Researcher: A cysteine leading into a glycine-rich loop marks this site on the target, a PTS EIIB type-2 domain-containing protein from the Terrabacteria group.

The target sequence is MSQTILVACGTGVATSTHVATALTARLKERGLAVQTKQCRVQDITANLAGVSLVVSTAAAPDSLPVPVLSGVPLLTGIGADDLVDSAESILREKS

The starting design, an 84-residue minibinder, is SFSYEEFLKYANDSPDEEDLEREFDLFQEIRDEVRRNGLTRETRRRIREKVLPFAAADIAGLSDEEVDKFMDALIDFMLDIIFG

Predicted complex (target, then binder):
């Protein structure tokens, strides 16, 4: 059973889709098949049902009931491997 | 060619039509800029100026280097959507 990552961005279409596509591909290389949902940062709390991990490029609300990682490294390329390592660790712990 | 239907393939699940229309207008402005002037360094600079307001929340707090890399990747992805 695959887990769901909520990808949240402050911008509309291009940022969140790019992050979701890149993250899914990188986790597949690590042997993890995931599903993604996308929303705007302001909609995170309304979209947490079934979500194992939030990856957000903009500031997310404090104290969410699931882990939160920054999605920025997937666009900048700075720290991208560390981000994917962290996501992998979280998803494997929850499986 | 780039249409509203193709743009919608990349839309997130936001119900806000005003935001979708504003973003589609941005994609059309980028397409028209490149068609008119070619994809030169000056054209990319003008595109960055148009895109920057849409990315403001995402780049808040990033260093200048991080902003440059973020914006270049975003613009490249948008150009790929339009012309790819």

Modeller: Every structure and every shift in binding here is predicted, and none is measured. Each candidate alters the best design so far, and its changes carry forward only if predicted affinity rises.

Researcher: The first candidate has leucine in place of Ala55, which grazes target Thr11, and phenylalanine in place of Met78, which rests on target Ala14. What happens?

Modeller: Predicted affinity falls. Leu55 only brushes the target and Phe78 still meets Ala14, while binder Ala73 and Leu74 lose contact with target Leu75 and Ala14, respectively. The added bulk may displace the binder's fourth helix.

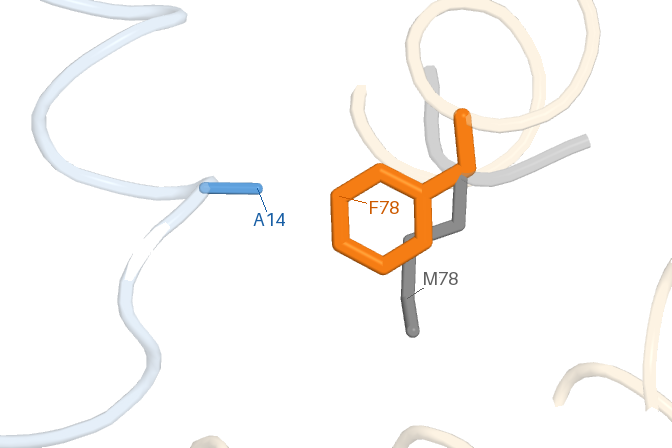
Phenylalanine (orange) in place of Met78 (gray), beside target Ala14 (blue). The close-ups each come from a single predicted structure, whose polar contacts are dashed; the text follows the consensus of the predictions, so the two can differ.

Researcher: What about arginine in place of Asp19, which forms a salt bridge with target Arg40, and tryptophan in place of Phe77, which lies against target Ala14, Thr17 and His18?

Modeller: The pair lowers predicted affinity. Trp77 keeps those partners, but Arg19 brings a positive charge close to Arg40. Repulsion is a plausible cause, though the larger ring could contribute.

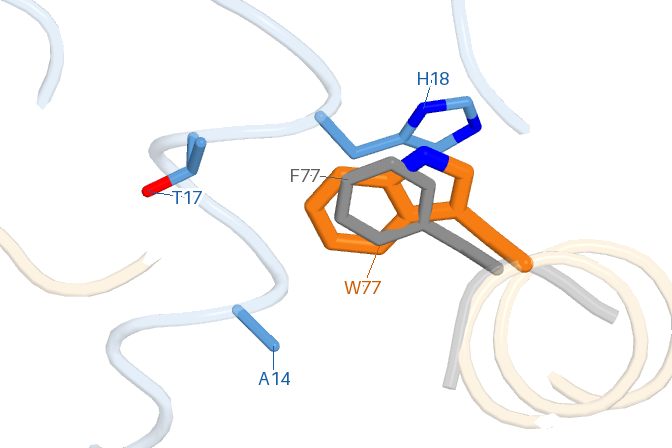
Tryptophan in place of Phe77, with target Ala14, Thr17 and His18.

Researcher: Next come phenylalanine in place of Pro15, a loop residue without a steady partner, and glutamate in place of Ala57, which touches target Gly10.

Modeller: Predicted affinity rises, so both stay. Phe15 nestles among target Gly12, Val13, Gln38, Cys39 and Arg40, binder Ser14 gains a hydrogen bond to the Gln38 backbone, and Glu57 still touches Gly10. Burying the ring probably helps, but this candidate cannot separate the two changes.

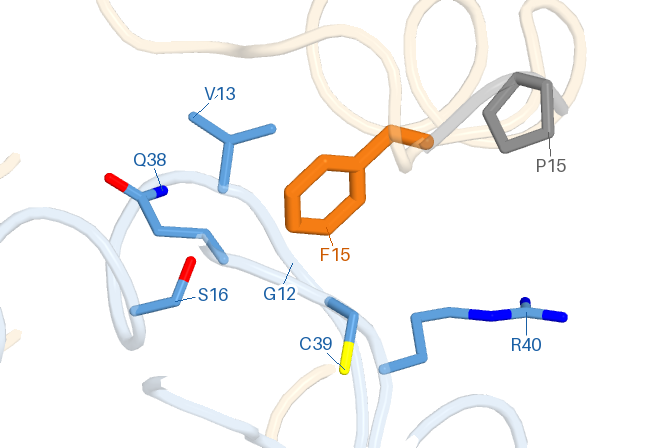
Phenylalanine in place of Pro15 near target Val13, Gln38 and Arg40, with the old binder laid onto the new pose.

Researcher: And aspartate in place of Glu23? That second-helix glutamate lies against target Gly12 and Val13 and hydrogen-bonds to the backbone of Val13 and Ala14.

Modeller: Here predicted affinity falls. Asp23 holds Val13 but loses the bond to Ala14. The charge is the same, so the shorter side chain likely lacks the reach.

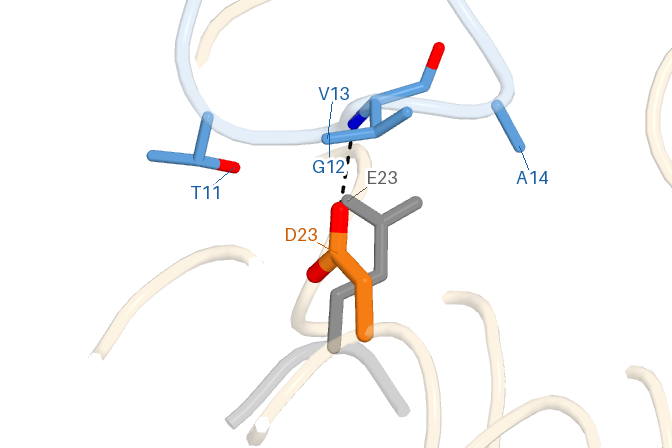
Aspartate in place of Glu23, with target Gly12, Val13 and Ala14.

Researcher: Take proline in place of the newly seated Phe15, with asparagine in place of Ser14, which contacts target Gln38, Cys39 and Asn47.

Modeller: Predicted affinity drops. Asn14 retains only the hydrogen bond to Asn47, and Pro15 makes no lasting contact. Vacating the ring's niche probably accounts for some of the loss.

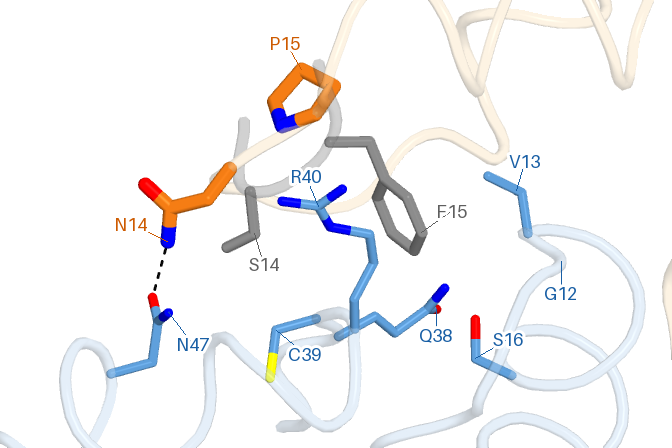
Proline in place of Phe15 and asparagine in place of Ser14, near target Val13, Gln38, Cys39 and Asn47.

Researcher: What of aspartate in place of that same Ser14, plus glutamate in place of Arg31, which has no regular target partner?

Modeller: Predicted affinity rises, and both carry forward. Asp14 only skims target Gln38, Cys39, Asp43 and Asn47, and Glu31 finds no steady partner, so the contacts do not explain the gain.

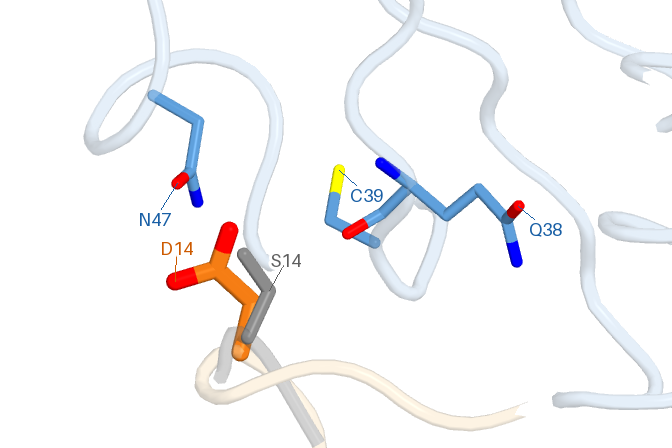
Aspartate in place of Ser14, with target Gln38, Cys39 and Asn47.

Researcher: How does histidine in place of Tyr10 fare? This first-helix residue makes a backbone hydrogen bond to target Thr17.

Modeller: It brings a fall in predicted affinity. The bond survives, while binder Glu57 slips off target Gly10. The reason is unclear from these contacts.

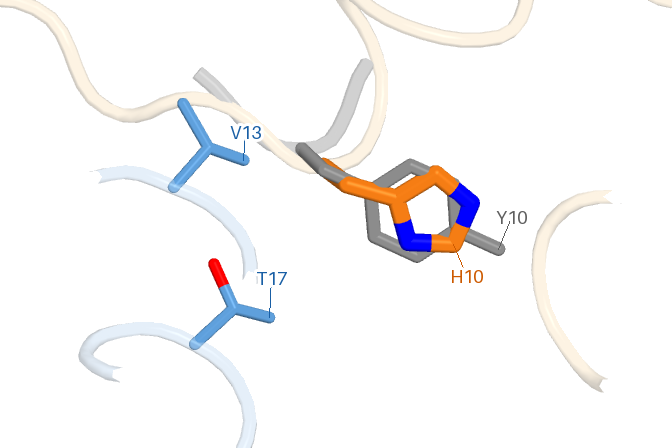
Histidine in place of Tyr10, with target Val13 and Thr17.

Researcher: Now serine in place of Asn12, which hydrogen-bonds to the backbone of target Gln38, and isoleucine in place of Phe15, which spans the niche from target Val13 to Arg40.

Modeller: Predicted affinity falls sharply. Ser12 scarcely reaches Gln38, Ile15 meets only Val13, and binder Asp58 loses its hydrogen bonds to target Thr11. A branched side chain seems a poor substitute for the flat ring, though serine may share the blame.

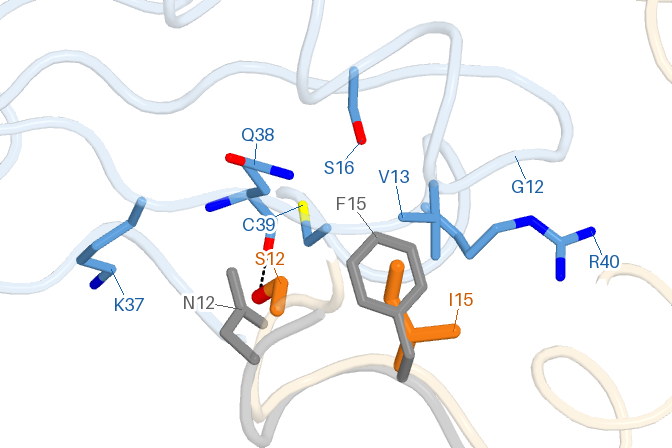
Isoleucine in place of Phe15 and serine in place of Asn12, near target Val13, Gln38 and Arg40.

Researcher: What about leucine in place of Phe7, which touches target Val13, and proline in place of Glu57, against target Gly10?

Modeller: Together they lower predicted affinity. Both contacts persist and offer no explanation. Proline lacks a backbone amide hydrogen and may unsettle the binder's third helix.

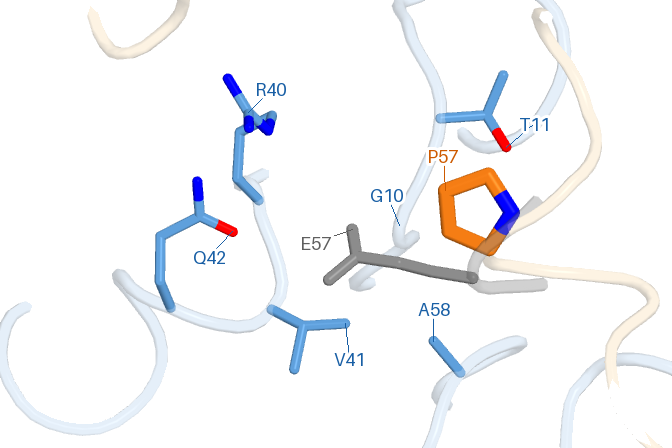
Proline in place of Glu57, near target Gly10, Thr11 and Arg40.

Researcher: And phenylalanine in place of Glu23, the hydrogen-bond partner of target Val13 and Ala14?

Modeller: The fall in predicted affinity is large. The binder can no longer be placed reliably on the target. Presumably the ring crowds the site while offering nothing to replace the carboxylate's hydrogen bonds.

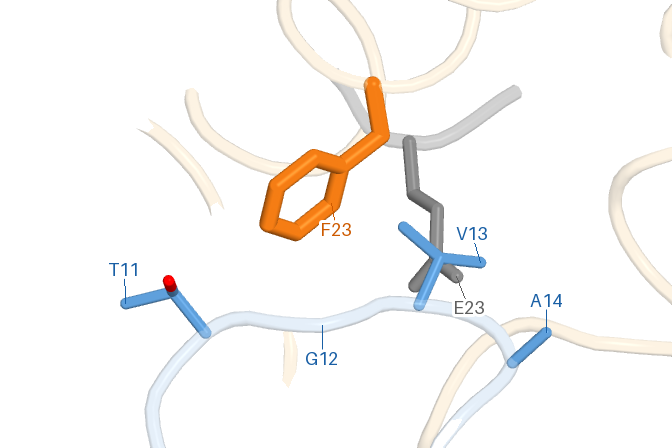
Phenylalanine in place of Glu23, with target Gly12, Val13 and Ala14.

Researcher: Consider threonine in place of Phe77, the ring against target Ala14, Thr17 and His18.

Modeller: Predicted affinity rises, making this the best design so far. Thr77 touches His18 and hydrogen-bonds to it, although binder Tyr10 loses its bond to Thr17. This polar stretch of target helix seems to suit a small hydroxyl side chain better than a large ring.

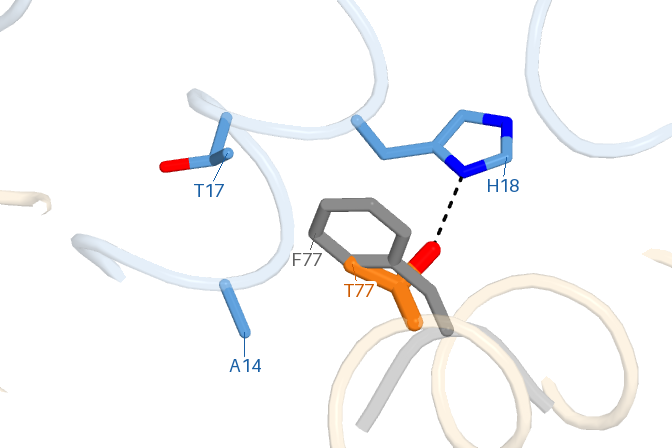
Threonine in place of Phe77, with target Ala14, Thr17 and His18.

Researcher: What follows from arginine in place of Glu65, a fourth-helix residue with no stable target contact?

Modeller: Predicted affinity is essentially level, so Glu65 stays. Arg65 merely brushes target Ile78, suggesting that charge matters little here.

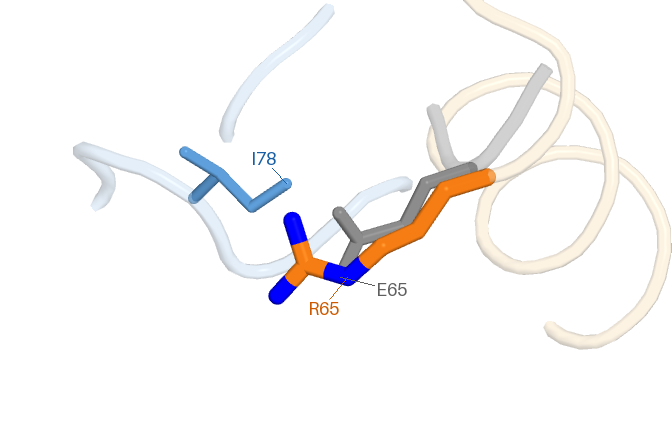
Arginine in place of Glu65, with target Ile78.

Researcher: Next are proline in place of Ala55, lightly touching target Thr11, and alanine in place of Glu57, on target Gly10.

Modeller: Predicted affinity falls. Pro55 still grazes Thr11, while Ala57 only skims target Gly10 and Ala58. A proline within the helix, the missing glutamate, or both could be responsible.

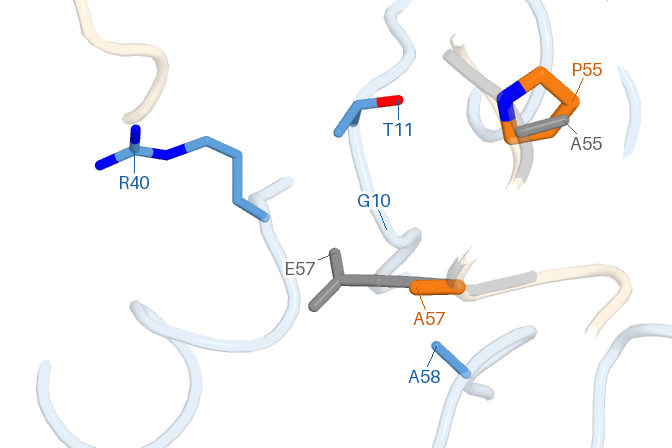
Alanine in place of Glu57 and proline in place of Ala55, with target Gly10, Thr11, Arg40 and Ala58.

Researcher: What about leucine in place of Asp19, the salt-bridge partner of target Arg40, and arginine in place of Phe70, which covers target Val72, Leu75 and Thr76?

Modeller: Predicted affinity falls steeply, and no trustworthy arrangement of the complex emerges. Removing a salt bridge and putting charge on a largely nonpolar patch could each be costly.

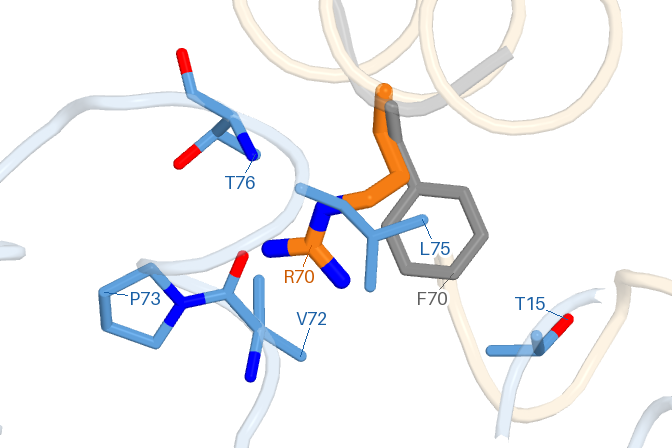
Arginine in place of Phe70 near target Val72, Leu75 and Thr76, with the variant laid onto the earlier design's pose.

Researcher: And tyrosine in place of Phe70 on that patch, with methionine in place of Leu74, which rests on target Ala14 and Thr15?

Modeller: That also gives a large fall in predicted affinity. Tyr70 hydrogen-bonds to Thr15 and keeps Leu75 but leaves Val72 and Thr76, while Met74 hardly reaches Thr15. The hydroxyl may draw the ring off its patch, and methionine may fit less snugly.

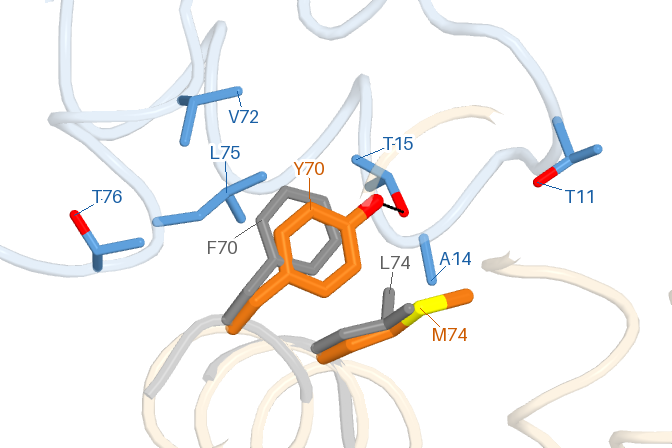
Tyrosine in place of Phe70 and methionine in place of Leu74, near target Ala14, Thr15, Val72 and Leu75.

Researcher: Take leucine in place of Phe7, on target Val13, now with glycine in place of Asp13, a loop residue lacking a steady partner.

Modeller: Predicted affinity rises, and both are kept. Leu7 stays on Val13, Gly13 brushes target Lys37 and Gln38, and binder Asn12 now bonds to the backbone of target Thr36 and pairs backbone to backbone with Gln38. Glycine's flexibility may let the loop settle along that strand. Leu7 appears in both a gain and a loss, so its own effect is unresolved.

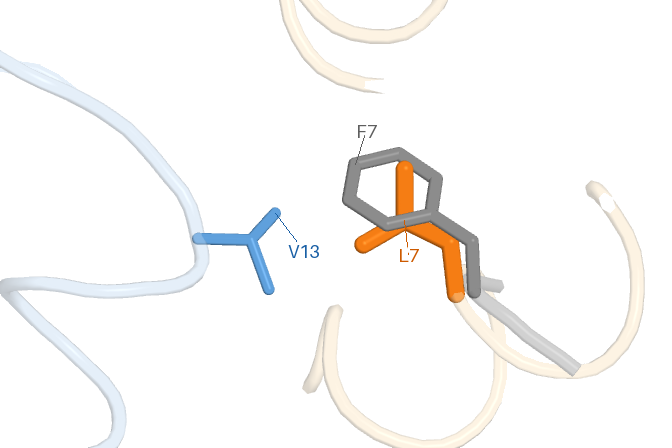
Leucine in place of Phe7, with target Val13.

Researcher: What of leucine in place of Glu23, bonded to target Val13 and Ala14, and alanine in place of Phe70, over target Val72, Leu75 and Thr76?

Modeller: Predicted affinity falls a long way. Leu23 touches Val13 without the hydrogen bonds, and Ala70 retains only Leu75. Two anchors are probably weakened at once.

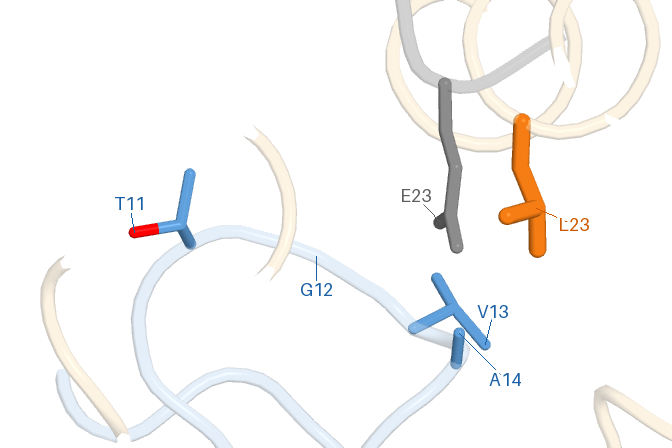
Leucine in place of Glu23, with target Gly12, Val13 and Ala14.

Researcher: Which design is best overall?

Modeller: The one carrying Leu7, Gly13, Asp14, Phe15, Glu31, Glu57 and Thr77. Its predicted affinity is far above the starting design's, and its interface is modelled with confidence.

Its sequence is SFSYEELLKYANGDFDEEDLEREFDLFQEIEDEVRRNGLTRETRRRIREKVLPFAAEDIAGLSDEEVDKFMDALIDTMLDIIFG

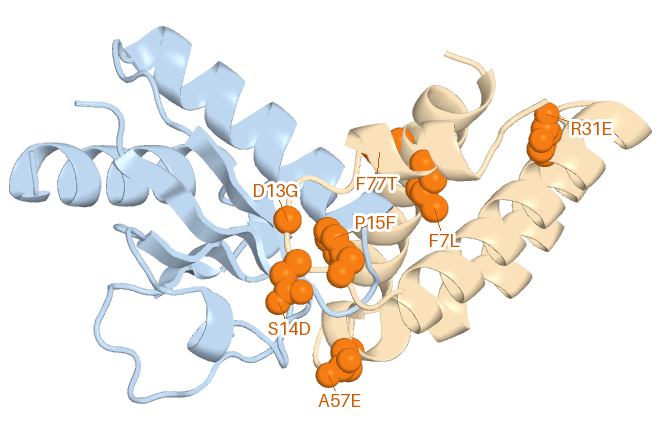
The final complex, with the target pale blue, the binder pale orange and side chains that differ from the start as orange spheres.

Researcher: So what does this target want from a binder?

Modeller: The predictions favor acidic side chains around the target's glycine-rich loop. Binder Glu23 reaches the backbone of target Val13 and Ala14, and binder Asp58, never varied, hydrogen-bonds to target Gly10, Thr11 and Thr57. Binder Asp19 and Glu57 form salt bridges with target Arg40 in the final model.

They also favor two nonpolar rings: binder Phe15 between target Val13 and Arg40, and binder Phe70 on target Val72, Leu75 and Thr76, with binder Leu74 alongside. A small polar residue at binder position 77 suits target His18, and a flexible loop appears to suit the target's Gln38 strand.

They argue against shortening Glu23 or making it nonpolar, and against histidine at binder position 10. With less certainty, because those changes come in pairs, they disfavor replacing either ring, losing the acid at 19, adding bulk at 55 and 78, and putting proline in the binder's third helix.